The target is a pyrroline-5-carboxylate reductase family protein from Cyanophyceae, possibly a single domain of it, with the sequence MIKFGTIGGGVMGEALLSRLIAQKVYLPSEILVSDPQPQRREFLTKTYGIGTTASNLEVATATEVLFLAIKPQIFEKVALELAVAADRKQGNNGETANSQPEAVVVSILAGVPLSKLEPAFPGRVVLRVMPNTP

The binder is a nanobody, numbered sequentially along its chain, and starts as QVQLVESGGGLVQAGGSLRLSCAASGSTISNNTNGWYRQAPGKQRELVATILRGDFTLYADSVKGRFTISRDNAKNTVYLQMNSLKPEDTAVYYCRHAIYIGRKRYGYWGQGTQVTVSS

Computed backbone of the complex, before any changes:
């Protein structure tokens, strides 16, 4: 079961997950990272023993934390993907869909305020964390 | 009971404009998720544009810069302004409405309106 999901496997995402593994907050088997580049995914798997995928949707099913480690200009594309996936799960009008995951969404994205983050993750708890902010 | 009624479709020449409307009843469009999808013959239904709480808008790459989604809360109506239309925009356009009660999501589709762009 994936407990900690990261969208984005760049430098920022790697820095976070390396600390989580080193401090034994999460086991490598509980972590899934998405990144569009196969070479980056292979590096992360070989280096940290974690699962990787090209699918942001697969990462978004994490049970405890969904961490956003992407550039702000990529955020809208991710939000669009999530919206489409939610709509495709809904069949007939008025049909109750599956519940949104309970996992907390955590973002350190500069330039993406809570007013944009919250609408992209309806029905979820969203935290915006600024580095070195009180 | 929620109903969504699309209008404004039709035949238009390439380079032209159309404005689609989706009038909602039985549910309030303000502060909820609304959108437009389209389906061309032989293709899967694809997202065109969506407008989220706080009027945050998102667009498919294929329509960015040409289409604008908006809503009029007083009329409980969602709009899609389509400019610089291309033959590849030919499709049935569907209104989409979604509400969240806690973590549960409820979604609704309209019946669609045909847009045909001739060359």
């Amino acid at each position: 079961m994936i407990k900690f999901g990261t969208i984005g496997g760049g430098v920022m995402g790697e820095a976070l997950l390396s600390r989580l593994i080193a401090q034994k907050v999460y086991l490598p088997s509980e972590i899934l990272v998405s990144d569009p580049q196969p070479q980056r995914r292979e590096f992360l798997t070989k280096t940290y023993g974690i699962g990787t995928t090209a699918s942001n949707l697969e990462v978004a099913t994490a049970t405890e934390v969904l961490f956003l480690a992407i550039k702000p200009q990529i955020f809208e594309k991710v939000a669009l993907e999530l919206a489409v996936a939610a709509d495709r799960k809904q069949g007939n009008n008025g049909e109750t869909a599956n519940s949104q995951p309970e996992a907390v969404v955590v973002s350190i994205l500069a330039g993406v305020p809570l007013s944009k983050l919250e609408p992209a993750f309806p029905g979820r708890v969203v935290l915006r964390v600024m580095p070195n902010t009180p | 009971q929620v109903q969504l009624v699309e209008s404004g479709g039709g035949l238009v020449q390439a380079g032209g404009s159309l404005r689609l409307s989706c009038a909602a009843s039985g549910s309030t469009i303000s502060n909820n998720t609304n959108g437009w999808y389209r389906q061309a013959p032989g293709k899967q239904r694809e997202l065109v544009a969506t407008i989220l709480r706080g009027d945050f808008t998102l667009y498919a790459d294929s329509v960015k810069g040409r289409f604008t989604i908006s809503r009029d809360n007083a009329k409980n109506t969602v709009y899609l302004q389509m400019n610089s239309l291309k033959p590849e925009d030919t499709a049935v356009y569907y209104c989409r409405h979604a509400i969240y009660i806690g973590r549960k999501r409820y979604g609704y589709w309209g019946q669609g309106t045909q847009v045909t762009v001739s060359s």

The site spans two helical stretches of the target, F75 to D87 and S115 to P119, together with the loops and short strand from N93 to E102 and the loop at P122. In the starting design, the binder's CDR2 and framework L47 lie against the helices. Its CDR3 follows the loops, while its Y37, R96 and R105 converge on the target's D87. All the complexes described here are computer models, and every binding outcome is predicted from them rather than measured.

The first variant replaces G with Y at position 54, in CDR2, and the predicted change in binding is an increase. Glycine makes no lasting contact, whereas tyrosine rests against the target's S115 and P119. Aromatic rings pair well with the flat, nonpolar face of proline, so the added contact probably accounts for the gain. Y54 is carried forward.

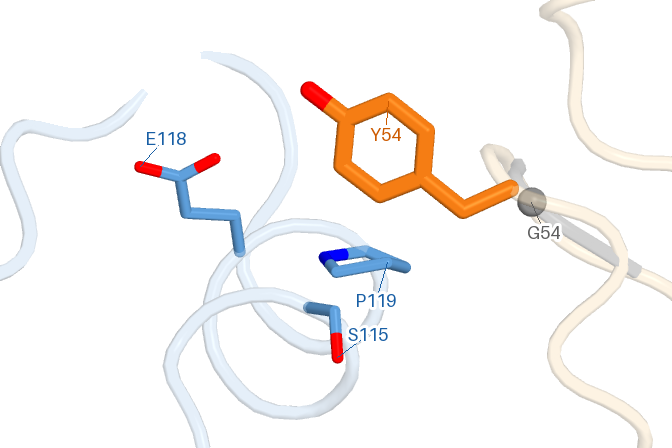
G to Y at position 54 beside the target's S115, E118 and P119, with the old side chain in gray, the new one in orange and target residues in blue. The close-ups each come from a single predicted structure, whose polar contacts are dashed; only those that persist from model to model count as bonds in the text.

With G to Y at position 107, in CDR3, predicted binding drops sharply. The glycine backbone forms hydrogen bonds with the target's Q90 and G94, but the variant cannot be placed reliably on the target. A large, rigid ring may be hard to accommodate where the two chains run so close. The best design so far keeps its glycine.

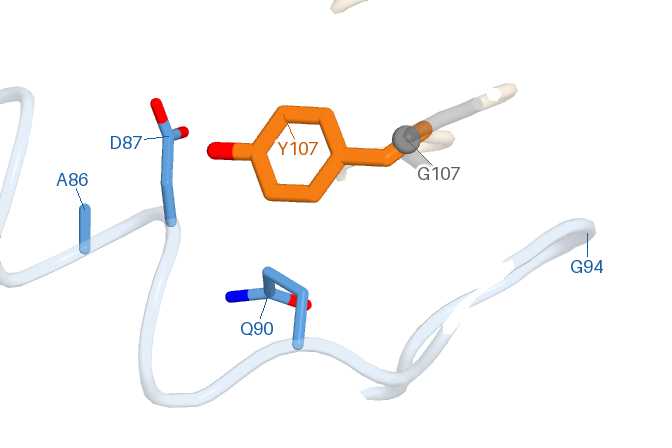
G to Y at position 107, with the target's A86, D87, Q90 and G94.

Once R to Y at position 53 is in CDR2, affinity is expected to be about the same. Arginine forms a salt bridge with the target's E118 and touches P119. Tyrosine lies against both but gives up the charge pairing, and the binder's F56 loses its contact with P119. The gains and losses appear to cancel, and R53 stays.

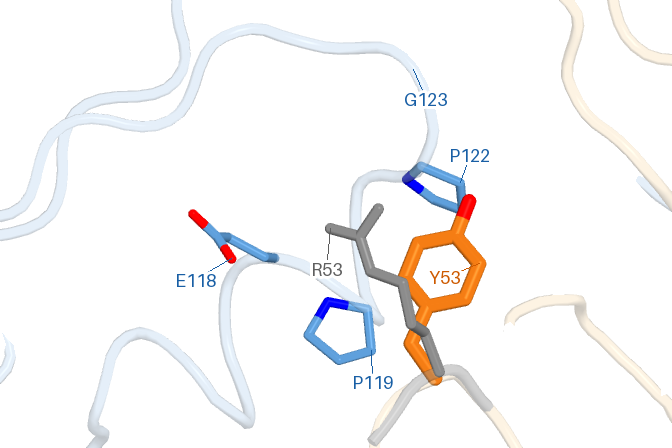
R to Y at position 53, with the target's E118, P119, P122 and G123.

Replacing L with Y at position 58, also in CDR2, leaves the modelled hold on the target neither tighter nor looser. Leucine meets the target's E76, A79 and L80, and tyrosine keeps all but A79. Nearby, the binder's F56 trades F75 for S115, while Y54 loses S115. The larger ring seems to redistribute contacts without improving them, so L58 is retained.

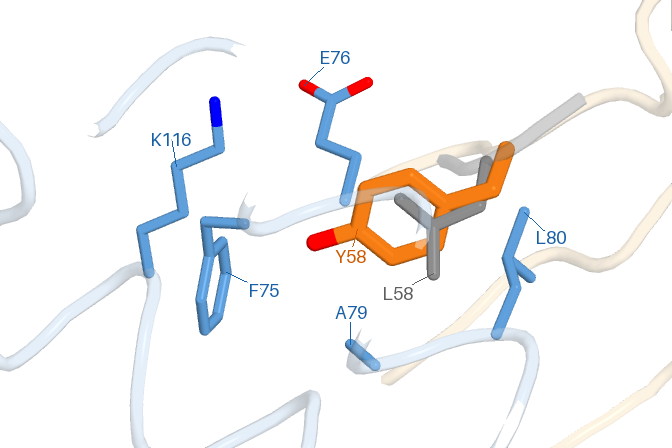
L to Y at position 58, with the target's F75, E76, A79, L80 and K116.

The next variant combines F to D at position 56 in CDR2 with Y to Q at position 106 and G to S at position 107 in CDR3, and in silico it looks like a severe downgrade. Beforehand, F56 covers the target's F75, K116 and P119, Y106 touches T96, and G107 bonds through its backbone to Q90 and G94. Afterwards, no dependable binding arrangement emerges. A carboxylate on a largely nonpolar patch is a plausible cause, but the three effects cannot be separated, and none of the replacements is kept.

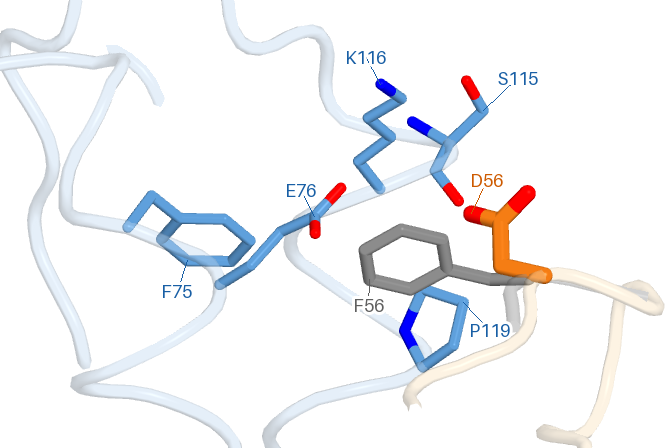
F to D at position 56, with the target's F75, E76, S115, K116 and P119.

Replacing Y with V at position 100, in CDR3, is expected to weaken binding. Tyrosine reaches both Q100 and P122 of the target, while valine reaches only P122. The short, branched side chain probably covers too little of this surface, and the best design so far is unchanged.

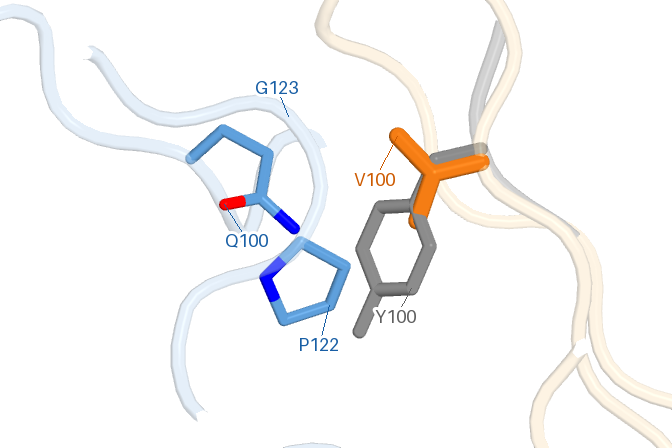
Y to V at binder position 100, with the target's Q100, P122 and G123.

For G to N at position 102, in CDR3, the computed change in binding is essentially none. Glycine only grazes the target's G123, and asparagine finds no steady partner. With little at the interface to gain or lose, the replacement is set aside.

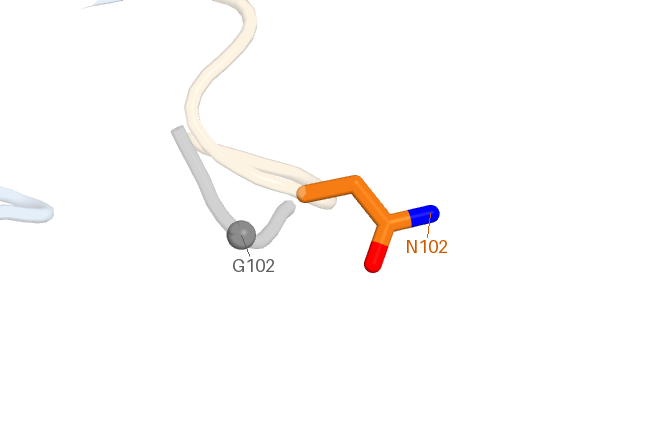
G to N at position 102, with no target residue near enough to be drawn.

Given T to D at position 33, in CDR1, predicted binding rises. Neither residue makes a persistent contact with the target, so the contacts do not explain this result. An indirect effect on loop shape or charge balance is possible. D33 joins Y54 in the best design so far.

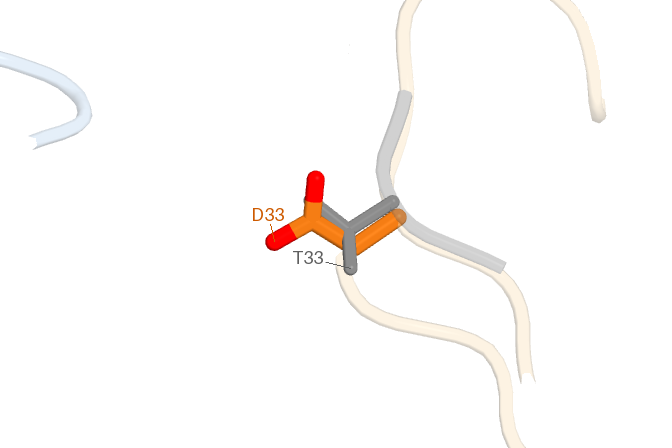
T to D at position 33, with no target residue close enough to be shown.

With R to H at position 96, K to T at position 104 and Y to L at position 108 all in CDR3, affinity is predicted to be far lower. R96 forms a salt bridge with the target's D87 and touches Q90, K104 lies against T96, and Y108 covers N93 and G94. The variant has no trustworthy modelled position. Histidine is shorter than arginine and mostly neutral, so it would be a poor partner for D87, although the other replacements may contribute. All three are discarded.

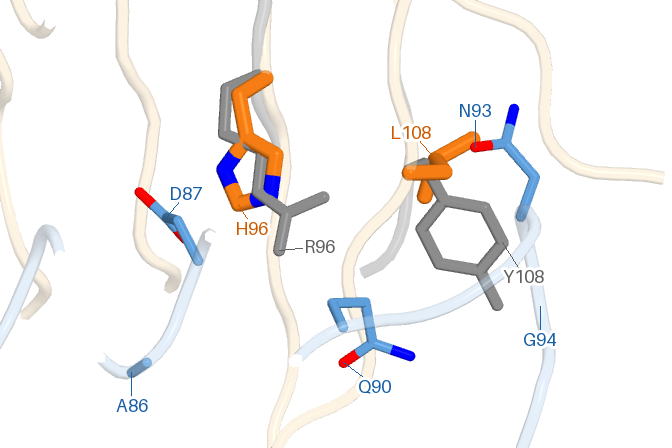
R to H at position 96 and Y to L at position 108, laid onto the earlier design's pose, with the target's A86, D87, Q90, N93 and G94.

Another variant brings together R to G at position 53, F to I at position 56 and Y to F at position 106, and its modelled hold is much looser. Glycine scarcely reaches the target's P119, which arginine lies against. Isoleucine keeps K116 and P119 but loses F75 and E76, and F106 exchanges contact with T96 for a faint brush with Q90 and G94. A hydrogen bond from the backbone of the binder's R45 to the target's R88 also disappears. Reduced coverage of the helices may be responsible, though no single replacement can be blamed, and none is adopted.

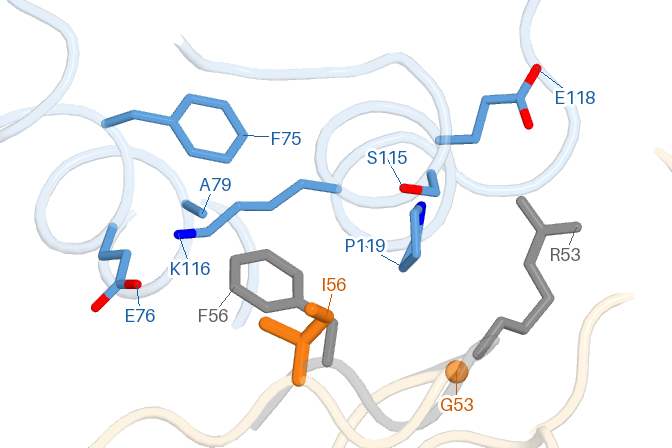
F to I at position 56 and R to G at position 53, with target residues including F75, E76, K116, E118 and P119.

Checked in silico on its own, F to L at position 56 looks like a downgrade. Like isoleucine, leucine retains the target's K116 and P119 but loses F75 and E76, and the bond from the binder's R45 is again absent. Hydrophobicity alone thus seems insufficient, and the breadth of the phenyl ring is probably what spans the two helices. F56 stays.

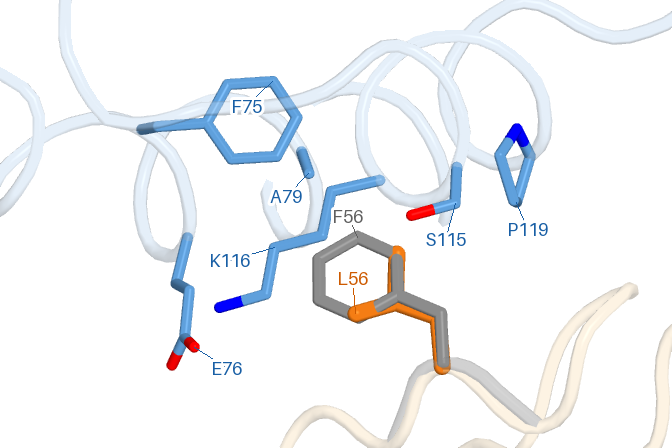
F to L at position 56, with target residues including F75, E76, K116 and P119.

Combining F to L at position 56 with Y to R at position 100 and R to K at position 105 is expected to weaken binding greatly. The original F56 spans the helices, and Y100 meets the target's Q100 and P122. R105 forms a salt bridge with D87 and hydrogen bonds to the backbones of A86 and A97. The variant settles into no credible complex. Leucine at 56 is already unfavorable alone, so the further loss presumably involves the CDR3 replacements, perhaps because lysine keeps the charge but lacks arginine's reach and hydrogen-bonding capacity. The variant is dropped.

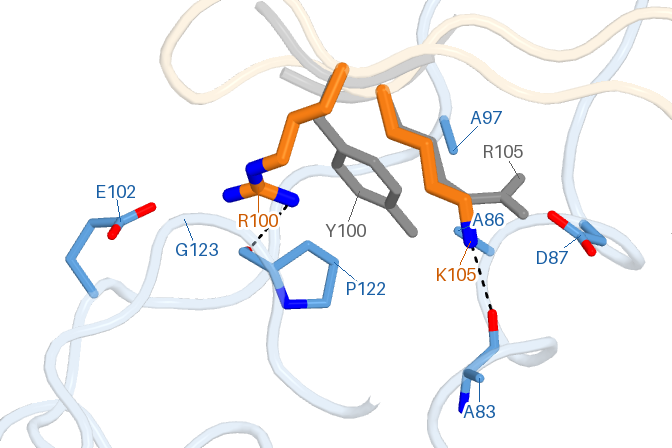
R to K at position 105 and Y to R at position 100, with target residues including A86, D87, E102 and P122.

For L to M at position 52 in CDR2, together with Y to L at position 100 and G to L at position 107, the predicted change in binding is an increase. Methionine preserves the contact with the target's P119, and L100, like valine earlier, keeps P122 but not Q100. L107 retains the backbone hydrogen bond with G94 and adds a side-chain contact with D87. Elsewhere, the binder's R105 gains a backbone bond with N98, while R45, R96 and R103 lose a bond to R88 and packing against Q90 and Q100, respectively. Position 107 can evidently hold a side chain, and flexible leucine may fit where tyrosine does not. The gain belongs to the set as a whole, and all three replacements are carried forward.

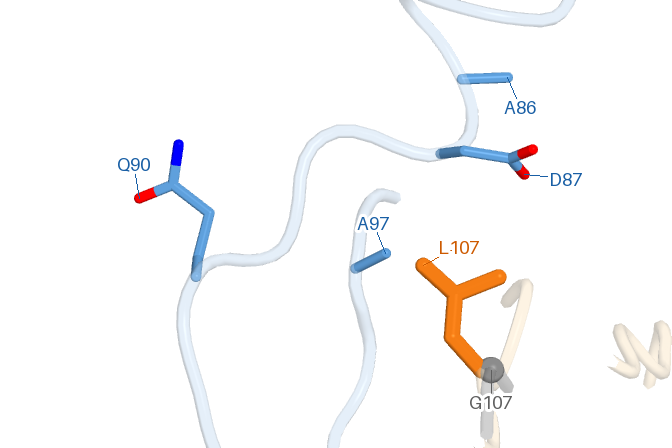
G to L at position 107, with the target's A86, D87, Q90 and A97.

Given Y to F at position 106 alone, predicted binding stays level. The ring shifts from the target's T96 to G94 and A97, which suggests that the hydroxyl contributes little here. The best design so far keeps Y106.

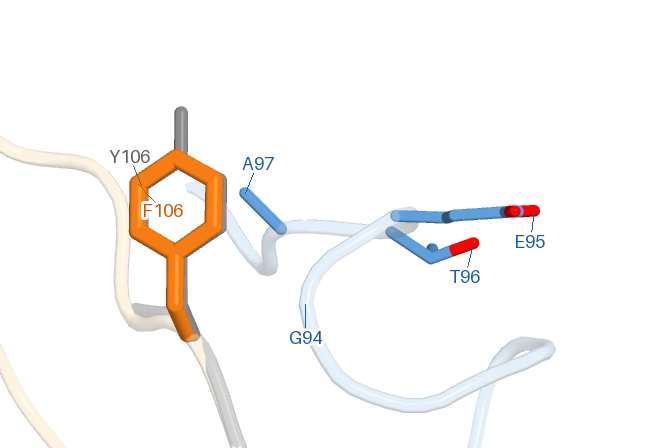
Y to F at position 106, with the target's G94, E95, T96 and A97.

Once M to V at position 52, R to N at position 103 and L to D at position 107 are in the sequence, affinity is expected to be far lower. M52 touches the target's P119, R103 forms hydrogen bonds with the backbone of Q100 and a salt bridge with E102, and L107 lies against D87. The variant's placement is too uncertain to assign new contacts. Asparagine cannot supply the salt bridge, and aspartate would put a negative charge beside D87. Either could contribute, as could the shorter valine, and the set is not kept.

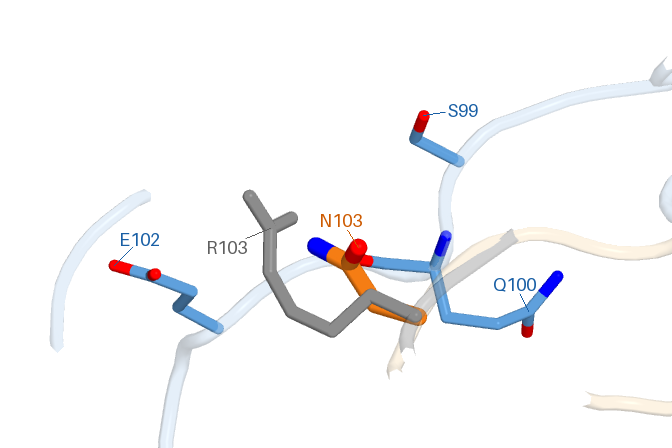
R to N at position 103, laid onto the earlier design's pose, with the target's S99, Q100 and E102.

The best design overall carries D33, M52, Y54, L100 and L107. It has a confidently modelled interface and is predicted to bind far better than the starting design. Its sequence is QVQLVESGGGLVQAGGSLRLSCAASGSTISNNDNGWYRQAPGKQRELVATIMRYDFTLYADSVKGRFTISRDNAKNTVYLQMNSLKPEDTAVYYCRHAILIGRKRYLYWGQGTQVTVSS

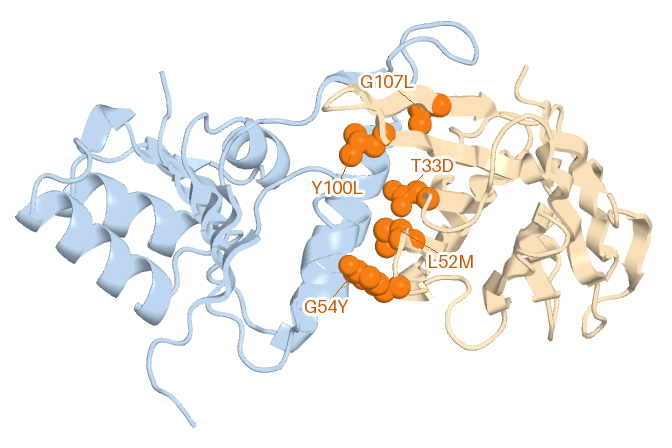
The whole final complex, with the target in pale blue, the binder in pale orange and the side chains that differ from the start as orange spheres.

The predictions favor a binder that covers the target's helices with aromatic and nonpolar side chains. Phenylalanine at binder position 56 spans F75, E76, K116 and P119, and tyrosine at 54 adds contact with S115 and P119 and a hydrogen bond to E118. M52, L47 and L58 complete this surface. Around the acidic residues, the favored design keeps R96, R105 and Y37 at D87 and R103 at E102, although these arginines are only ever replaced in combination. Its D61 pairs with the target's K77, and positions 103, 105, 107 and 109 form backbone hydrogen bonds along the stretch from N93 to Q100. Leucine at 100 and 107 is favored as a set with M52, and aspartate at 33 helps for reasons the contacts do not reveal. Positions 53, 58, 102 and 106 tolerate the single replacements tried. The models argue against a smaller, nonaromatic side chain at 56, valine at 100 and tyrosine at 107, and, less directly, against removing the arginines or placing an acid next to the target's D87.